# An antibody Fv against ribosomal protein L30

An arginine on a helix of 50S ribosomal protein L30, from the Terrabacteria group, sat between the heavy chain (HC) and light chain (LC) of the starting antibody Fv. All structures here were computed, so every effect on binding is a prediction and not a measurement.

Target: MVVDQQIKVTLVRSVIGNTERQRASARSLGLTRVNKSVVHPDRPEIRGMIRAIQHLVRVESVAPAEGAAEAQSAPEATAAKTEGANE

Starting Fv: VH: EVQLVESGGGVVQPGGSLRLSCVASGFTFSDYGMNWVRQAPGKGLEWVAFVTKGGVLKYYAESVRGRFTISRDDSKNTVFLQMDSLRPEDTAIYYCAKEPPGGFDEDYDDGGLHWGQGTLVTVSS VL: QSALTQPASVSGSPGQSITISCTGTTSDVGDLDDVSWYQQHPGKAPKAIIFDVSKRPSGISNRFSGSKFGNTASLTISGLQAEDEADYYCAATAITGAILFGGGTKVTVL

Predicted complex (target, then binder):
Amino acid sequence: MVVDQQIKVTLVRSVIGNTERQRASARSLGLTRVNKSVVHPDRPEIRGMIRAIQHLVRVESVAPAEGAAEAQSAPEATAAKTEGANE
Amino acid sequence: EVQLVESGGGVVQPGGSLRLSCVASGFTFSDYGMNWVRQAPGKGLEWVAFVTKGGVLKYYAESVRGRFTISRDDSKNTVFLQMDSLRPEDTAIYYCAKEPPGGFDEDYDDGGLHWGQGTLVTVSS
Amino acid sequence: QSALTQPASVSGSPGQSITISCTGTTSDVGDLDDVSWYQQHPGKAPKAIIFDVSKRPSGISNRFSGSKFGNTASLTISGLQAEDEADYYCAATAITGAILFGGGTKVTVL
């Protein structure tokens, strides 16, 4: 199964002076400090939060992650990836 | 002054295609997301599509997903709506609309969508 | 059925105050912190008259005011005038990022 497209979101302005909904969206995206970047799957709820704070962020497309095992670890974890996925 | 001028509307048969353009002026186009909103004759407003500043994320109403594509060219201050597989229910005036400033930006006093004049799309046999 | 419900019509006499409601009817609507109101005269593009629940864009008369309580937003037009006769739409951003519009309210000045 193809994993979701990834979106890299970077907080480029402070959340101070914004509404509670906007601050909550930034927190939910994991954007706790200016210049912090977090990668998220391209899901409707993620897109909604990004739209709410698009004035505070820069957004970049990231190539889809090929299997969680490659994203999780060095070459050794490739051999263990099926055991990790089953747990 | 914010100005948005839509073009590209016309009459097309079902299954046909049209490309709408909206040329913007009076603001820094690249700093704002842009929307398309339509209004069928005698009906209310229906949001169609949105593209973020930078053009990275594109949002679509379910009624048009897979058939319409929004895009932007910041060097031309233009947002586009490519409409394929058109249906009679797509008949409407199509407006482009500039996103308001977010949060407590300096231009907060001009919140809400700013709308162009619209361009008519008629899908008819 | 609209995710934002408005009455189909509201009428009033010159000088009266009228209120148009906008009620969220689905979980997609959220808590209406960003409600906007748009006025549309026949044959014209919509124009923003209220944003962020209660704020007025530059050039909009203070006869227009907005508020909300719970999942219902309200637009009040005081000192009703003939030129207020138009269609009025509320709008909000869904939790998915879509813009949701109410079905519209025709205001008639008697």

That arginine was target R51. It formed a salt bridge with HC E99, hydrogen-bonded to HC N35 and the backbone of LC G97, and lay against HC F50, HC Y59 and LC I99. Numbering is sequential along each chain, and each trial was built on and compared with the baseline, the best design up to that point.

## HC CDR2 and LC CDR3 around the arginine

According to the structural model, the first trial, HC F50K, greatly decreased binding. The phenylalanine had rested against target R51 and Q54, and with lysine there the Fv could not be placed reliably. An aromatic face suits the flat guanidinium of arginine, whereas lysine probably both removed that surface and brought like charges together.

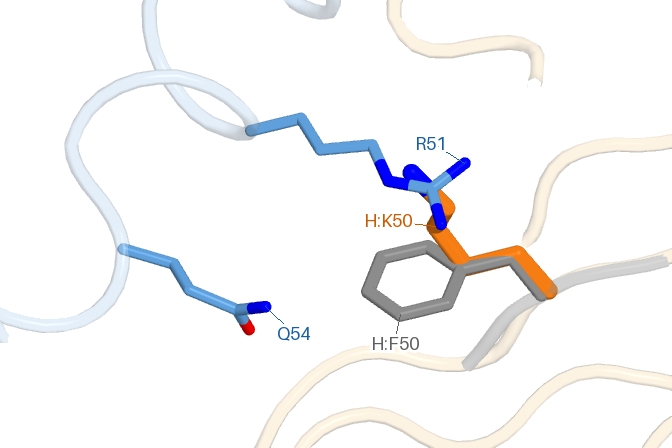
HC F50K overlaid on the earlier pose beside target R51 and Q54, with the old side chain gray, the new one orange and target residues blue. The close-ups each come from a single predicted structure, whose polar contacts are dashed; the discussion ignores those that don't recur across predictions.

Predicted affinity after LC T96I was essentially unchanged. The threonine had grazed target P44, R47 and G48, and isoleucine still grazed P44 and G48. The backbones of LC T93 and A94 gained hydrogen bonds to target R21, without a clear net benefit, and the substitution was not kept.

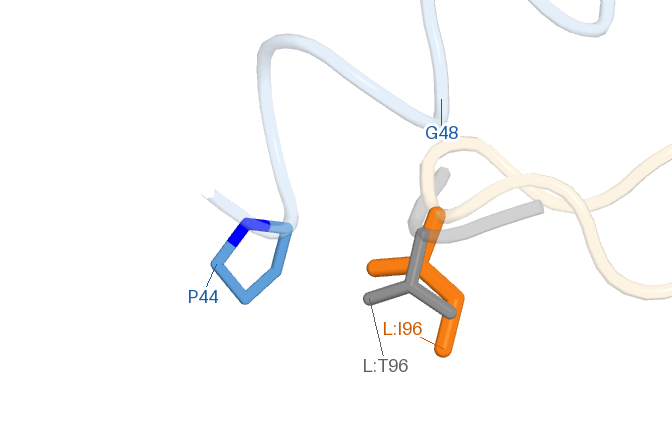
LC T96I with target P44 and G48.

Modelled binding, given HC K53F and HC Y59P together, dropped sharply, and no dependable pose emerged. The lysine had only brushed target Q54, H55 and V57, but the tyrosine had lain along target R47 and R51 and hydrogen-bonded to the R47 backbone. Proline offers neither an aromatic face nor a hydroxyl, making it the likelier culprit, although the trial did not separate the two.

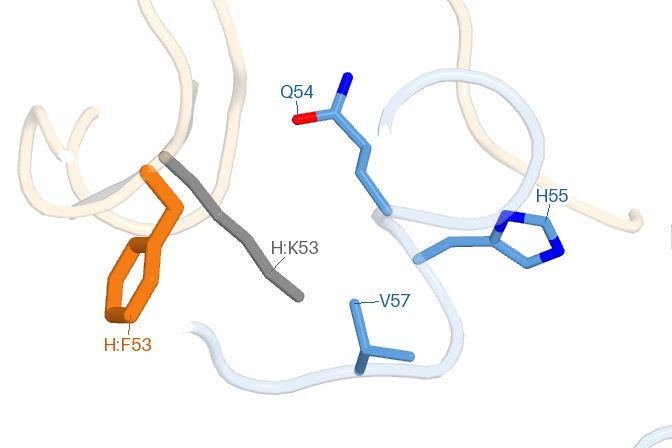
HC K53F overlaid on the earlier pose, with target Q54, H55 and V57.

In the model, HC F50Q greatly decreased binding. The ring's contacts with target R51 and Q54 again gave way to an uncertain pose. Glutamine is neutral, so repulsion could not explain both results at this position. Loss of the aromatic surface was the more plausible common cause.

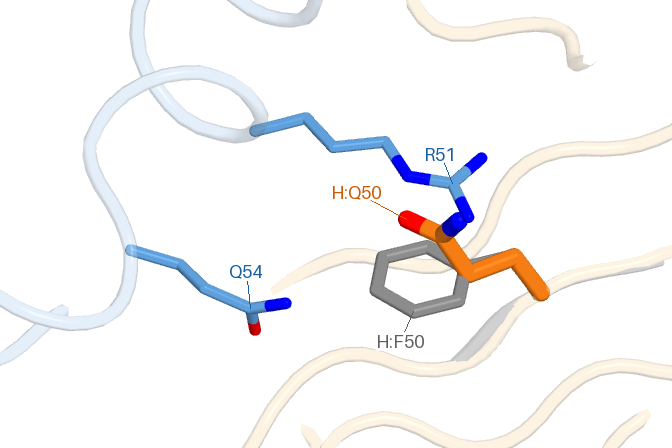
HC F50Q overlaid on the earlier pose, with target R51 and Q54.

Computed affinity after HC L57E with HC D105W was much reduced, and the complex was poorly defined. The leucine had nestled against target I7, I50 and V59, a hydrophobic patch where a carboxylate would be costly to bury. The aspartate, in CDR3, had only skimmed target R13, but exchanging its charge for a bulky indole may also have contributed.

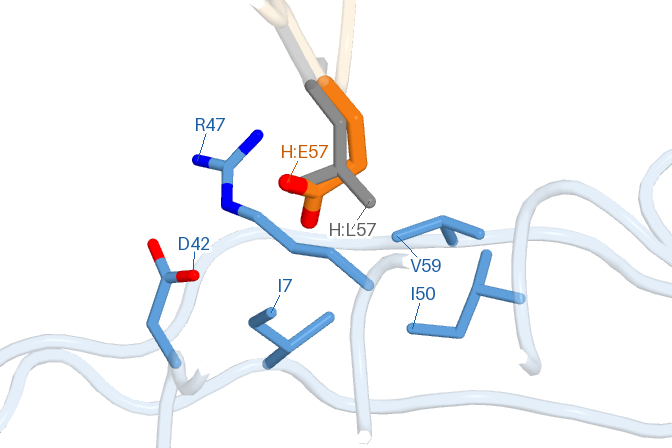
HC L57E overlaid on the earlier pose, with target I7, D42, R47, I50 and V59.

Predicted binding with HC T52S dropped, though less steeply. The threonine had made only glancing contact with target Q54, yet the serine variant had no trustworthy pose. The contacts did not explain this; perhaps the lost methyl group had helped shape the loop.

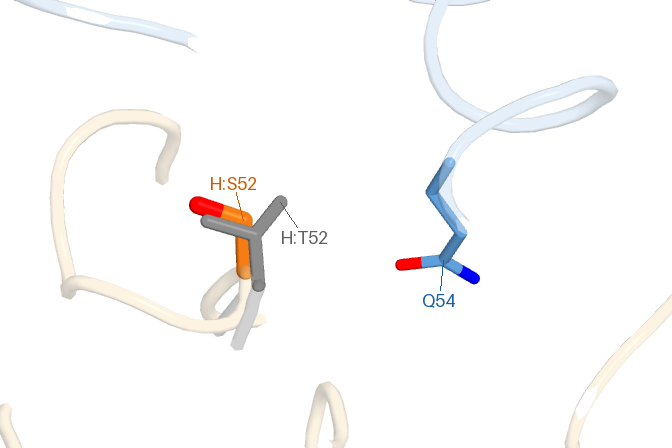
HC T52S with target Q54.

The model indicated that LC G97T decreased binding severely. The glycine had hydrogen-bonded to target R51 through its backbone, and with threonine no convincing complex formed. A branched side chain may not have fitted, or may have disfavored the backbone conformation behind that bond. The starting Fv remained the baseline.

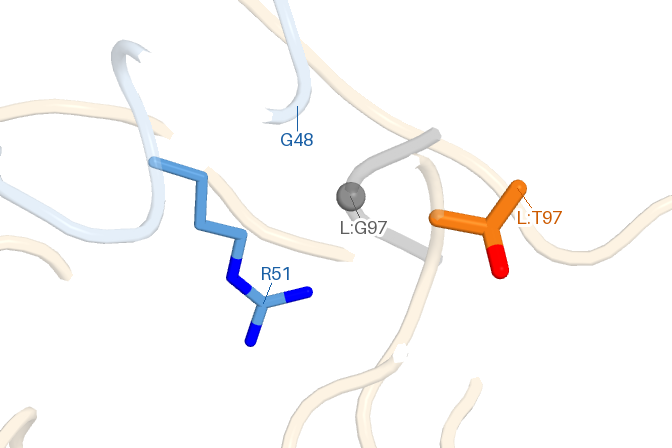
LC G97T with target G48 and R51.

## The CDR3 loops and their neighbors

Predicted affinity after LC A94D improved, and this variant became the baseline. Neither alanine nor aspartate held a persistent contact with the target. Elsewhere, LC T96 settled against target P44, and HC F104 shifted from target G17 to R13. The effect appeared indirect, possibly through loop shape or attraction to an arginine-rich surface.

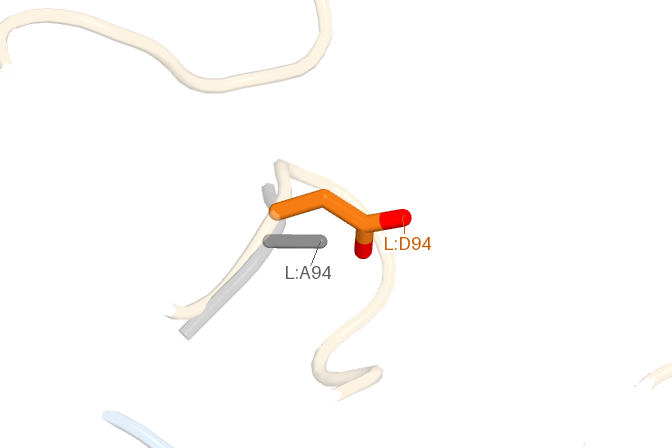
LC A94D, with no target residue near enough to draw.

Computed binding, given HC G103P and LC T93L, rose, and both were carried forward. The glycine had skimmed target G17 and N18, whereas proline sat against N18 and H55. At LC 93, a faint contact with target R21 became a backbone hydrogen bond, and the leucine joined the wall around target R51.

HC D105 also gained a salt bridge to target R13, while HC F104 moved from R13 to target I16 and G17, and HC L57 lost its packing with target V59. A stiffer heavy-chain loop and a better-enclosed arginine were both plausible contributors, but neither substitution was tested alone.

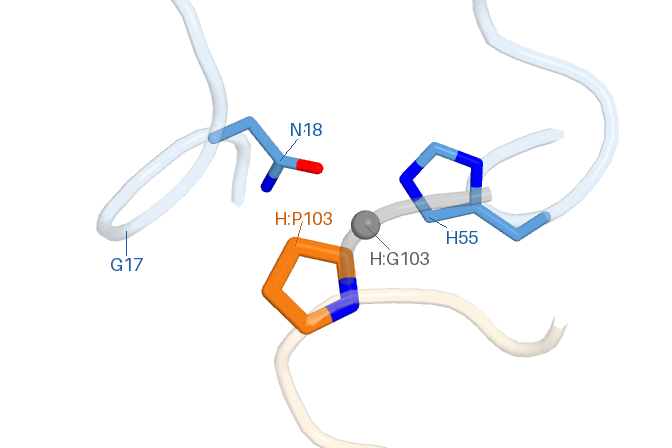
HC G103P with target G17, N18 and H55.

According to the model, HC L57F with LC G97D greatly decreased binding. The leucine had contacted target I7 and I50 and the glycine backbone had bonded to target R51, but the variant could not be positioned with confidence. Phenylalanine may have been too large for the patch. Aspartate might seem a natural partner for arginine, yet this result and LC G97T were both consistent with a need for glycine.

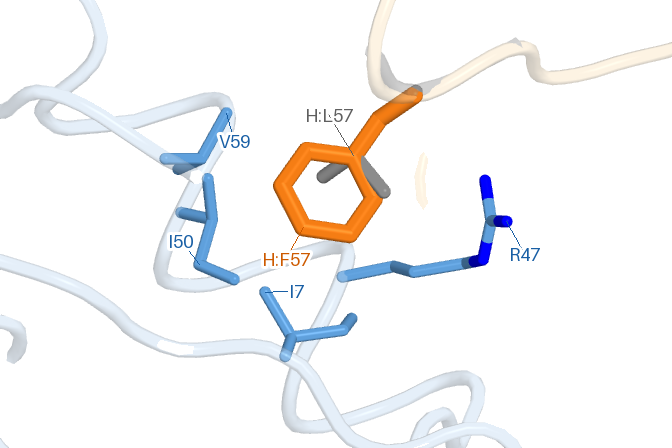
HC L57F overlaid on the earlier pose, with target I7, R47, I50 and V59.

Expected affinity after HC V51T with HC Y59E was far lower, again without a reliable pose. The valine had no lasting target contact, while the tyrosine had engaged target R47 and R51. Both trials that removed this tyrosine fared badly, suggesting that its ring and hydroxyl mattered more than a complementary charge would. Each, however, carried a second substitution.

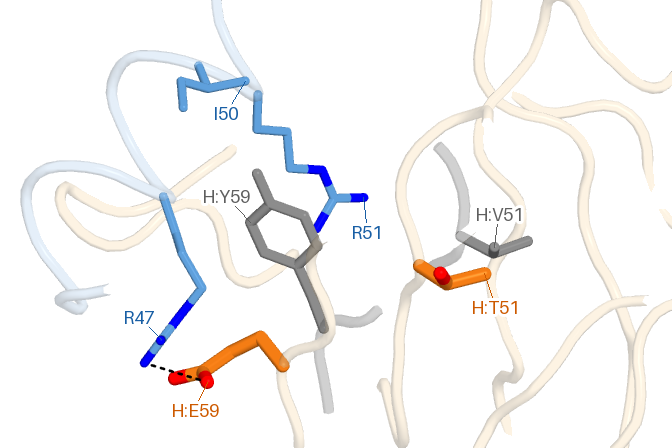
HC Y59E and HC V51T with target R47, I50 and R51.

Modelled binding with HC P101R and HC F104M rose, and the pair entered the baseline. The proline had no stable contact, whereas arginine lay against target H55 and made a backbone hydrogen bond to target Q54. Methionine gave up the phenylalanine's contacts with target I16 and G17 and only brushed R13.

The backbones of HC G102 and P103 now bonded to target R13, and HC K53 reached the backbone of target V57, although HC P103 left target H55. So much new backbone bonding suggested that CDR3 had reseated, which could not be credited to either substitution alone.

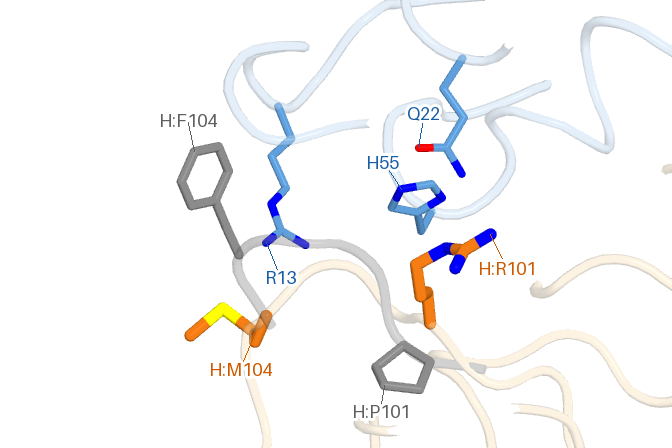
HC F104M and HC P101R with target R13, Q22 and H55, the old binder overlaid on the new pose.

In the structural model, HC F50Q with HC R101T decreased binding drastically and left the pose unresolved. The pair removed the ring beside target R51 and the arginine that had engaged target Q54 and H55. HC F50Q alone had been very damaging earlier, so this trial said little about threonine at HC 101.

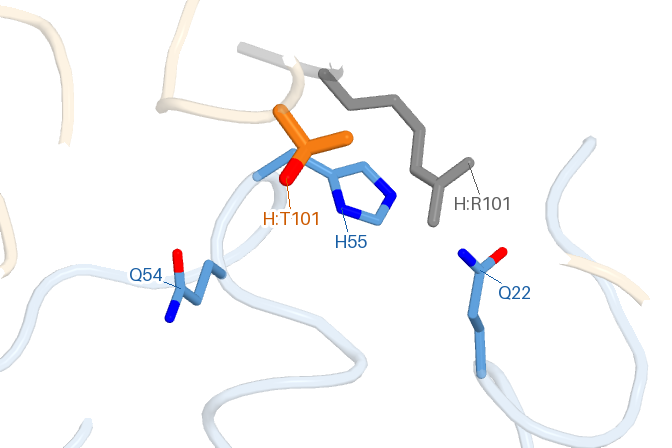
HC R101T with target Q22, Q54 and H55.

## Glycines in the heavy-chain loops

Predicted affinity after HC G33H, in CDR1, was greatly reduced. Histidine pressed against target Q54, which glycine had scarcely reached. However, HC N35 lost its hydrogen bond to target R51, and HC K53 lost its bonds to the backbone of target Q54 and V57. The added bulk probably wedged these polar partners apart.

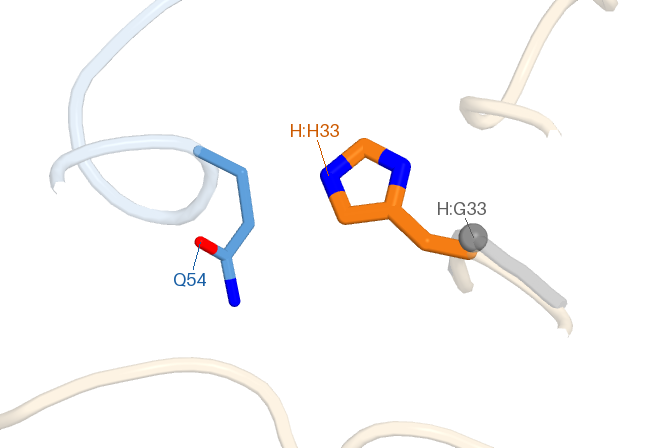
HC G33H with target Q54, the old binder overlaid on the new pose.

Computed binding, given HC G54D, stayed about level. The glycine had no regular contact, while aspartate leaned on target V59 and hydrogen-bonded to its backbone, and HC V56 gained contact with target S61. The cost of desolvating a carboxylate may have offset these gains, and the baseline was retained.

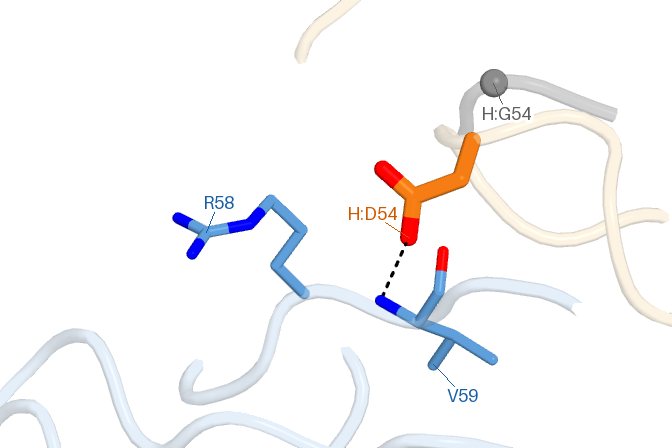
HC G54D with target R58 and V59.

According to the model, HC G102S left binding roughly unaffected. Glycine's backbone bond to target R13 gave way to light contact between serine and target R13 and H55. HC D105 lost its salt bridge and HC K53 its bonds to the target backbone, while HC P103 returned to target H55. The contacts did not explain why these losses cost so little. The substitution was not kept.

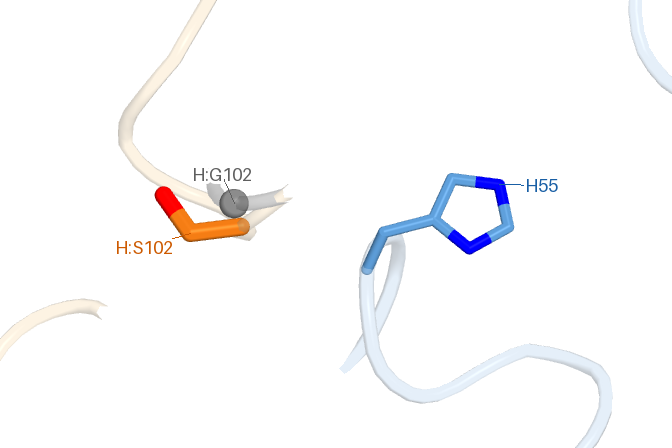
HC G102S with target H55, the old binder overlaid on the new pose.

## The whole interface

The best design carried HC P101R, G103P and F104M with LC T93L and A94D. Its predicted binding was far better than that of the starting Fv, and its interface was modelled with confidence.

Final Fv: VH: EVQLVESGGGVVQPGGSLRLSCVASGFTFSDYGMNWVRQAPGKGLEWVAFVTKGGVLKYYAESVRGRFTISRDDSKNTVFLQMDSLRPEDTAIYYCAKEPRGPMDEDYDDGGLHWGQGTLVTVSS VL: QSALTQPASVSGSPGQSITISCTGTTSDVGDLDDVSWYQQHPGKAPKAIIFDVSKRPSGISNRFSGSKFGNTASLTISGLQAEDEADYYCAALDITGAILFGGGTKVTVL

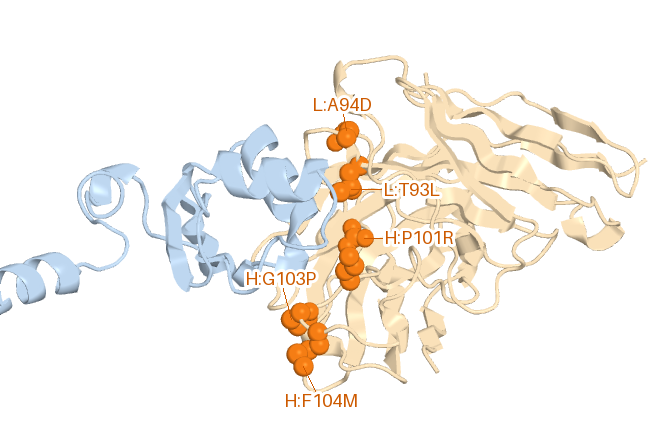
The final complex, with the target pale blue, the binder pale orange and side chains that differ from the start as orange spheres.

The predictions favored a binder that enclosed target R51, with aromatic rings at HC 50 and 59, aliphatic side chains at LC 93 and 99, a carboxylate at HC 99, an amide at HC 35 and glycine at LC 97. Beside this core, they favored threonine at HC 52 and, on evidence from paired substitutions only, leucine at HC 57 against target I7 and I50.

The favored design also met the flanking arginines with acidic side chains and backbone hydrogen bonds. Target R13 was held by HC D105 and the backbone of HC G102 and P103, and target R21 by LC D34 and the backbone of LC L93 and D94. The long side chains of HC R101 and K53 reached target H55 and the neighboring backbone, respectively.

The clearest things to avoid were a polar replacement for the ring at HC 50 and added bulk at HC 33 or LC 97, followed less certainly by loss of HC Y59 or L57. Extra contacts at the rim did not by themselves raise predicted affinity, and every gain left the enclosure of target R51 intact.